Q: A proline sits in a surface loop of the target, close to a short helix bearing two aromatic side chains. This is the site on the FMN reductase (NADH) NtaB from Alphaproteobacteria, and the binder is a nanobody.

The target sequence is: MSEQAQIFDPAEADPRSFRDALGKFATGVTVITCMTPTGPIGITANSFASLSLTPPLVLWSPAKRSSRYPFYVAADYFAIHVLGAGQAALSSGFARSGDAFGAIDWRESAHRTPLIEGCLSRFECRNIAQHDGGDHTVVIGQVIEVETRDGAPLIFSAGQFGTFDG

The starting nanobody is: EVQLVESGGGLVQAGGSLRLSCVASGIIISDHALAWYRQPPGNERDWVATIKGDNRLYADSVKGRFTVSRDNAKNTLYLQMNSLEPEDTATYYCWDFRSFIWGQGTLVTVSS

Co-folded model of the target and the binder:
């Protein structure tokens, strides 16, 4: 009974308060890849969501201030990798650097999309739309290939990694 | 066959301006995301600007000084470079994100 609800206007409060409130929604963790003129890049993101089954559409939202943002907007193809419980190091690597491919098993698709091996699910997408989302852009992908396997997901909640044990 | 041919490079004094052109054949540039990259002497190629549809994106180092544009009727990508600095000295390349094709480059030298 010592806990109290926090009520605030996000436009007037410390920005961390809004981010912390958003963090109560547990998500999976993804690494999203595309090819650039100087090689493959990846980025750790938890903004992945399904959008449509027919046609098969997904979305995610790169931040406009990210140095990697221009490449994800421009690329014709990208891949979304849903990380398994044992892949926290992969998540941390691509959160820090777009070029964390040296220590991992990956290959190019027929569309030259970088595909990371061993993830829980992988969605190769055609980049079909980009919509303004304030300090982010919503990228819509049409899924053209899926690879999926059994396993427990890597979970992100309240700024911390966890697992799901069902 | 996809080809991209850059032109318009040259020697310019600091504070000056240049306009680079990239003429495309084998693609329709209005359907593609296209970019300018530059390679300073002895360095890797760096991203400069991208155009996709109505979106124009710029590296922080050139924002406010460079403008990317295109002329769909001439199938040509442009880079307008104003307020040039010696650090802008590089070979400038255009790039097509769909075909993964580079142009052969055009040299820009900015003297102090």
């Amino acid at each position: 009974m010592s806990e109290q609800a926090q009520i605030f206007d996000p436009a007037e409060a410390d920005p961390r308060s809004f981010r912390d409130a958003l963090g109560k929604f547990a998500t999976g963790v993804t690494v999203i890849t595309c090819m650039t003129p100087t090689g493959p890049i990846g980025i750790t993101a938890n903004s992945f969501a399904s959008l449509s089954l027919t046609p098969p559409l997904v979305l995610w939202s790169p931040a406009k201030r990210s140095s990697r943002y221009p490449f994800y907007v421009a690329a014709d193809y990208f891949a979304i990798h849903v990380l398994g419980a044992g892949q926290a190091a992969l998540s941390s690597g691509f959160a820090r650097s777009g070029d964390a491919f040296g220590a991992i098993d990956w290959r190019e698709s027929a569309h030259r999309t970088p595909l990371i091996e061993g993830c829980l699910s992988r969605f190769e997408c055609r980049n079909i739309a980009q919509h303004d989302g304030g300090d982010h852009t919503v990228v819509i992908g049409q899924v053209i290939e899926v690879e999926t396997r059994d396993g427990a997901p890597l979970i992100f909640s309240a700024g911390q990694f966890g697992t799901f044990d069902g | 066959e996809v080809q991209l041919v850059e032109s318009g490079g040259g020697l310019v004094q600091a504070g000056g301006s240049l306009r680079l052109s990239c003429v495309a054949s084998g693609i329709i540039i209005s359907d593609h995301a296209l970019a300018w990259y530059r390679q300073p002497p002895g360095n890797e190629r760096d991203w400069v600007a991208t155009i996709k549809g109505d979106n124009r994106l710029y590296a922080d180092s050139v924002k406010g000084r460079f403008t990317v544009s295109r002329d769909n009727a001439k199938n040509t990508l442009y880079l307008q470079m104003n307020s040039l600095e010696p650090e802008d000295t590089a070979t400038y390349y255009c790039w097509d994100f769909r075909s993964f094709i580079w142009g052969q480059g055009t040299l820009v030298t900015v003297s102090s």

How do the two meet?

A: That proline, the target's Pro37, touches the binder's Tyr37, Trp95 and Trp102. The target helix running through Tyr69, Pro70, Phe71, Val73 and Ala74 meets the binder's Ala33, Trp47, Lys52, Leu57 and Phe97. The binder's Arg98 pairs with the target's Asp76, and its Phe100 lies against the target's Met35 and Arg112. Numbering is sequential along each chain, with no antibody scheme. All structures and effects on binding here are computer predictions, not laboratory measurements.

Q: The first candidate changes the binder by p.Ile28Thr + p.Leu57Met. Ile28 in CDR1 has no stable contact with the target, while Leu57 in CDR2 rests on the target's Tyr69, Pro70 and Val73. What happens?

A: It ranks far better than the start and becomes the incumbent, the design that later candidates build on and must beat. Thr28 also stays clear of the target, and Met57 touches the same three residues as leucine. Unbranched, flexible methionine may settle more comfortably on the helix, but the contacts don't explain the gain, and neither change can be credited alone.

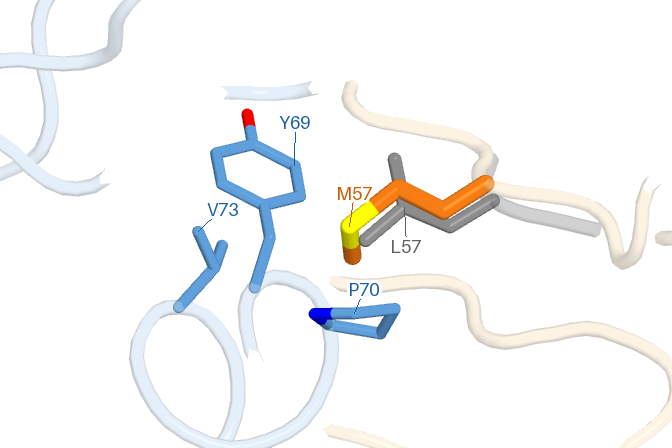
The p.Leu57Met change beside the target's Tyr69, Pro70 and Val73, with the old side chain gray, the new one orange and target residues blue. Dashes in these pictures mark polar contacts in a single prediction; the text counts only contacts that most of the models share.

Q: Ala33, in the binder's CDR1, touches the target's Ala74. How does p.Ala33Phe fare?

A: It ranks far worse, so alanine stays. The prediction no longer places the binder with confidence, leaving no new contacts to trust. A phenyl ring probably needs more room than this spot against the helix offers.

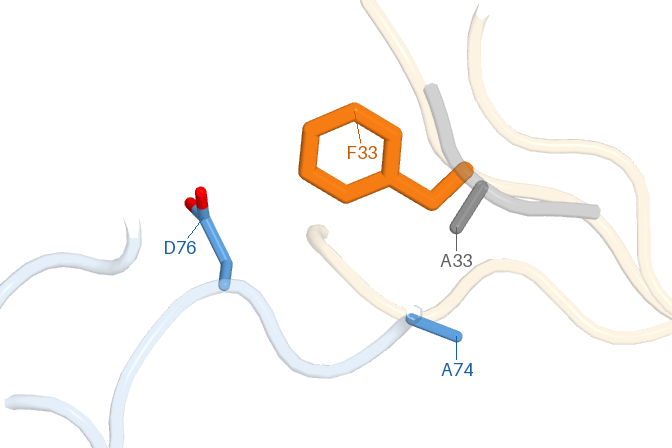
The p.Ala33Phe change, with the target's Ala74 and Asp76.

Q: What about p.Arg98Leu in CDR3? The arginine lies against the target's Asp76 and forms a salt bridge with it.

A: This candidate ranks far worse and is dropped. Leu98 still touches Asp76, but it offers neither a charge nor a side-chain hydrogen bond. The likely cost is a carboxylate left facing hydrocarbon where it had a polar partner.

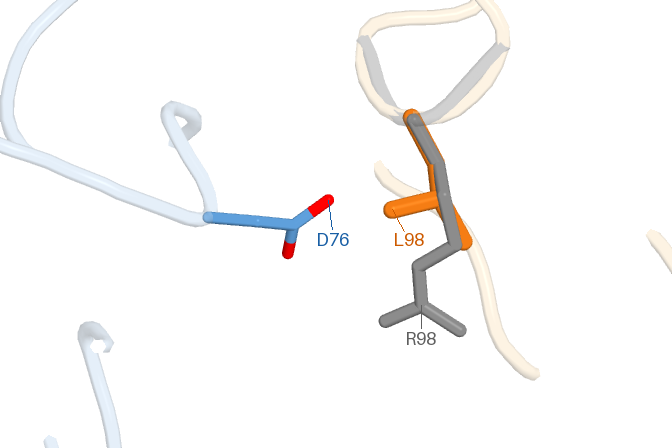
The p.Arg98Leu change beside the target's Asp76.

Q: Also in CDR3, Phe100 sits against the target's Met35 and Arg112. What does p.Phe100Pro do?

A: The incumbent holds, as the proline version ranks far worse. Its position on the target is too uncertain to read. Proline removes the aromatic ring, restricts the backbone and lacks an amide hydrogen, so both lost packing and a distorted loop are plausible causes.

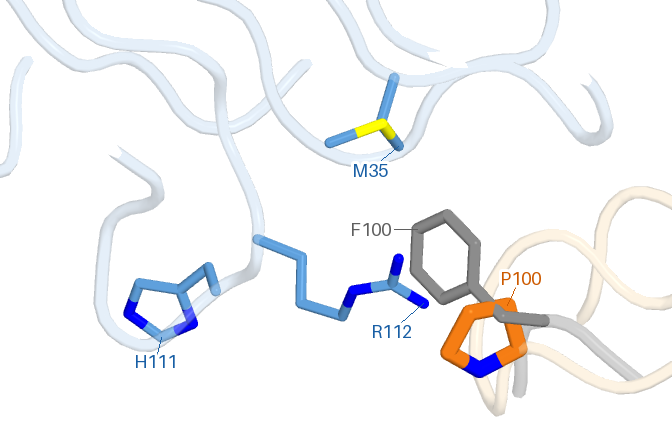
The p.Phe100Pro change, with the target's Met35, His111 and Arg112.

Q: Next is p.Phe97Trp, in CDR3, where phenylalanine contacts the target's Phe71 and Ala74. How does it compare?

A: It ranks far better and takes over as the incumbent. Trp97 keeps both contacts and adds the target's Thr36, Pro37 and Ala75, while the binder's Lys52 loses its packing against Ala74. The larger indole seems to span the space between the helix and the proline loop, joining two parts of the site with one side chain.

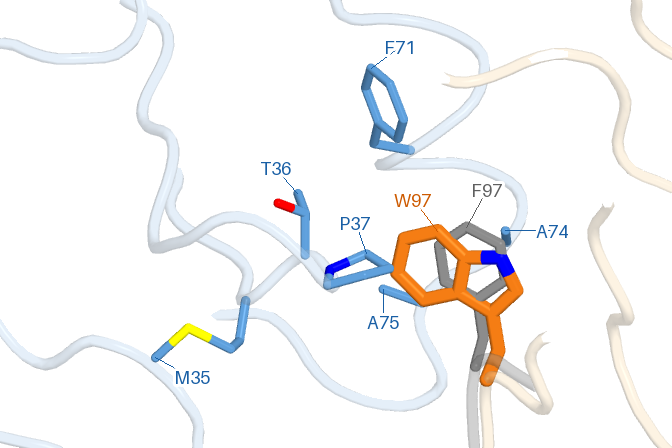
The p.Phe97Trp change among the target's Met35, Thr36, Pro37, Phe71, Ala74 and Ala75.

Q: With Trp97 in place, the binder's Arg98 still touches the target's Asp76 and makes its salt bridge. What comes of p.Arg98Ser?

A: The two rank about level, and arginine is kept. Ser98 makes a hydrogen bond to Asp76 in place of the salt bridge. This suggests that a positive charge is not essential here, and that a small hydroxyl can supply the polar partner that leucine cannot.

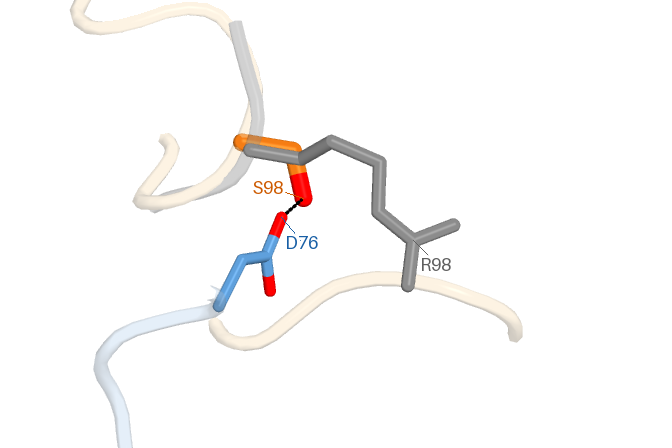
The p.Arg98Ser change beside the target's Asp76.

Q: Lys52, in the binder's CDR2, rests on the target's Val73 and forms a hydrogen bond with its backbone. How does p.Lys52Met do?

A: Far worse is how it ranks, and lysine remains. The binder adopts a different pose, with Met52 against the target's Gln130 and away from Val73. Methionine has much of lysine's length but no amino group. Backbone carbonyls near the end of a helix often welcome a positively charged donor, so losing that group may contribute.

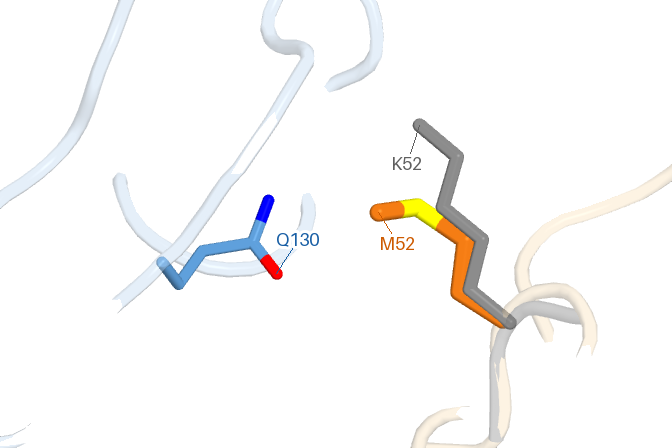
The p.Lys52Met change near the target's Gln130, with the old binder laid onto the new pose.

Q: And p.Lys52His, replacing the same lysine with its packing and backbone hydrogen bond at the target's Val73?

A: That also ranks far worse and is set aside. His52 keeps a hydrogen bond to the Val73 backbone but loses the packing, so the bond alone is evidently not enough. Histidine is shorter, stiffer and usually neutral. Both replacements suggest that the position needs lysine's combination of reach, flexibility and charge.

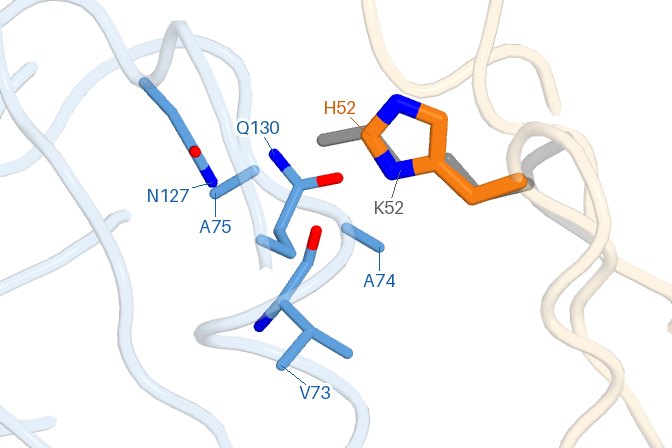
The p.Lys52His change, with the target's Val73, Ala74, Ala75, Asn127 and Gln130.

Q: What about p.Arg98Gly, which removes the side chain that touches the target's Asp76 and forms the salt bridge?

A: It ranks far worse, leaving the incumbent unchanged. Gly98 only grazes Asp76. The binder's Lys52 gains packing and a backbone hydrogen bond at the target's Ala74, but these apparently don't compensate. Like leucine, and unlike serine, glycine has no side-chain donor for the carboxylate, and it may also loosen CDR3.

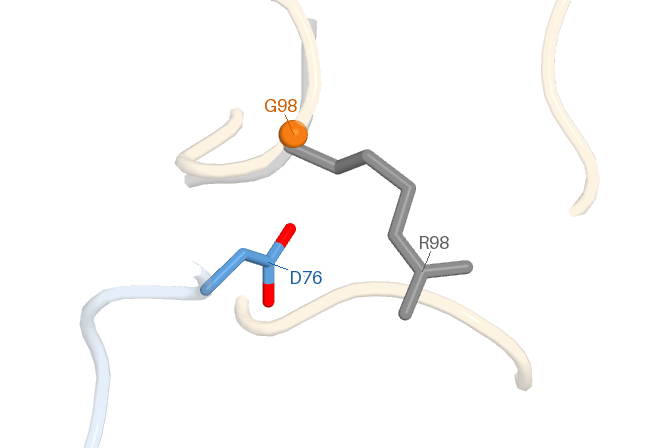
The p.Arg98Gly change beside the target's Asp76.

Q: Trp95, at the base of the binder's CDR3, lies against the target's Pro37. Where does p.Trp95Val land?

A: It ranks better and is the new incumbent. Val95 still touches Pro37, and its neighbors adjust: the binder's Tyr37 gains the target's Thr38, and Phe100 gains the target's Thr36. Lys52 shifts its packing from Val73 to Ala74. A smaller side chain may let the proline loop sit closer among the surrounding aromatic rings.

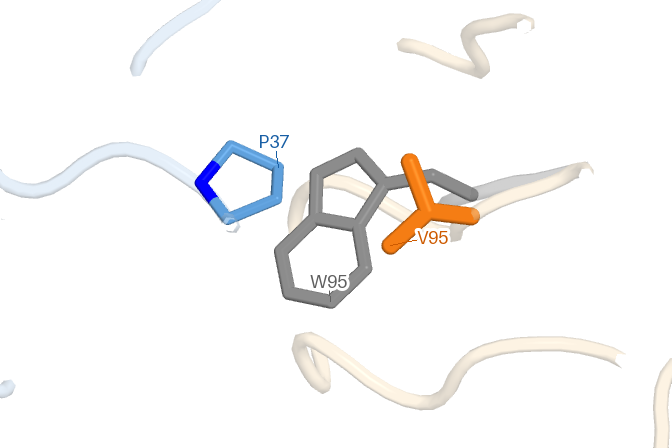
The p.Trp95Val change beside the target's Pro37.

Q: Now comes p.Asn55Ser + p.Phe100Leu. Asn55 in CDR2 just brushes the target's Val73, and Phe100 by now covers the target's Met35, Thr36, Pro37 and Arg112. What is the result?

A: The pair ranks far worse, and neither change is carried forward. Ser55 has no lasting contact with the target. Leu100 keeps Pro37 and Arg112 but loses Met35 and Thr36. That is the more visible loss, though this candidate alone cannot separate the two changes.

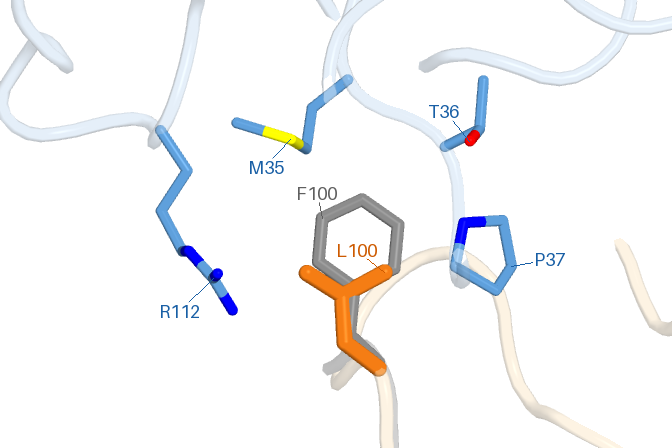
The p.Phe100Leu change from this pair, with the target's Met35, Thr36, Pro37 and Arg112.

Q: How does p.Phe100Leu fare by itself, again replacing the ring that lies on the target's Met35, Thr36, Pro37 and Arg112?

A: Alone, it still ranks far worse, so Phe100 stays. The contacts with Met35 and Thr36 disappear again. This change is therefore enough for a large drop, while the effect of Ser55 remains unknown. Leucine is hydrophobic, but it probably lacks the broad, flat face needed to cover this patch, as does proline.

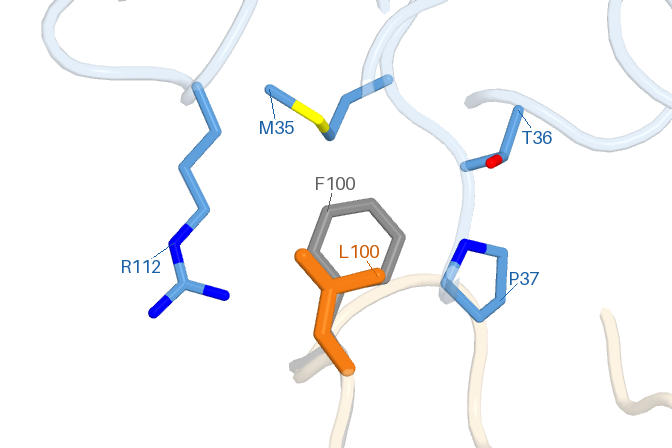
The p.Phe100Leu change on its own, with the target's Met35, Thr36, Pro37 and Arg112.

Q: The binder's Trp97 contacts the target's Thr36, Pro37, Phe71, Ala74 and Ala75. What does p.Trp97Val give?

A: A candidate that ranks far worse and is discarded. Val97 reaches only Ala74, giving up both the proline loop and Phe71. Together with the gain from phenylalanine to tryptophan, this points to a space that rewards a large aromatic side chain. The same swap that helps at position 95 hurts just two residues away.

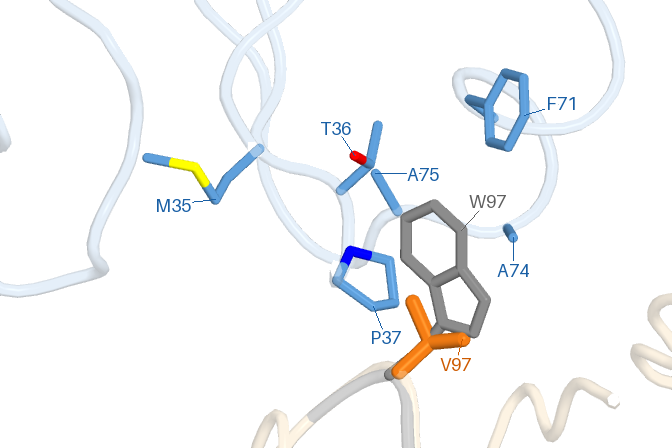
The p.Trp97Val change among the target's Met35, Thr36, Pro37, Phe71, Ala74 and Ala75.

Q: Consider p.Ala33Val, at the CDR1 alanine that touches the target's Ala74. How does it rank?

A: Worse, and alanine is retained. Val33 still meets Ala74 and picks up no new partner. The contacts show no direct cause, but valine's setback and phenylalanine's larger one both fit a tight spot where extra bulk gets in the way.

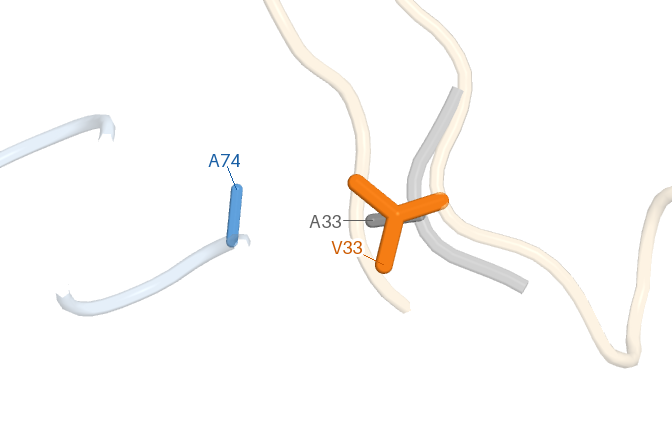
The p.Ala33Val change beside the target's Ala74.

Q: In the incumbent, the binder's Arg98 holds its salt bridge to the target's Asp76. What happens with p.Arg98Asn?

A: The candidate ranks worse, so arginine stays. Asn98 forms a hydrogen bond to Asp76, which may be why it loses less than leucine or glycine. The contacts don't explain why serine holds level and asparagine doesn't. Geometry may matter, and serine is compared in a binder that still has Trp95.

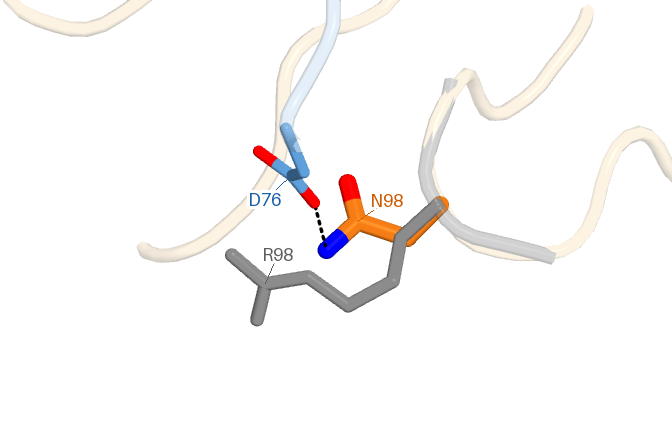
The p.Arg98Asn change beside the target's Asp76.

Q: Which design is best overall?

A: The one carrying p.Ile28Thr + p.Leu57Met + p.Trp95Val + p.Phe97Trp. It ranks far better than the start and has a confidently predicted interface, though whether it really binds is unknown.

Its sequence is: EVQLVESGGGLVQAGGSLRLSCVASGITISDHALAWYRQPPGNERDWVATIKGDNRMYADSVKGRFTVSRDNAKNTLYLQMNSLEPEDTATYYCVDWRSFIWGQGTLVTVSS

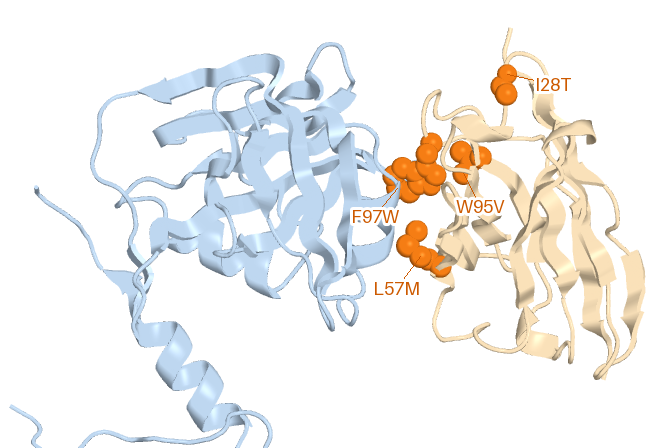
The whole final complex, with the target pale blue, the binder pale orange and side chains that differ from the start as orange spheres.

Q: What does this target want from a binder?

A: The predictions favor close, largely aromatic packing over the target's Pro37 loop and the neighboring helix. In the binder, that means tryptophan at 97 to span the two, phenylalanine at 100 to cover the target's Met35 through Pro37 and Arg112, and compact valine at 95. Framework residues complete the surface, although no candidate varies them: Tyr37 and Trp102 lie on the target's Pro37 and Thr38, and Trp47 on its Pro70 and Phe71.

Along the helix, the predictions favor a small alanine at binder position 33 and lysine at 52, reaching the target's Val73 backbone. Methionine at 57 ends up on the target's Pro70 and Val73, but its benefit cannot be separated from that of Thr28. The target's Asp76 appears to want a well-placed polar partner at 98, with arginine and serine about equal and asparagine behind.

The changes they disfavor are added bulk at 33, methionine or histidine at 52, leucine or glycine at 98, and loss of the aromatic ring at 97 or 100.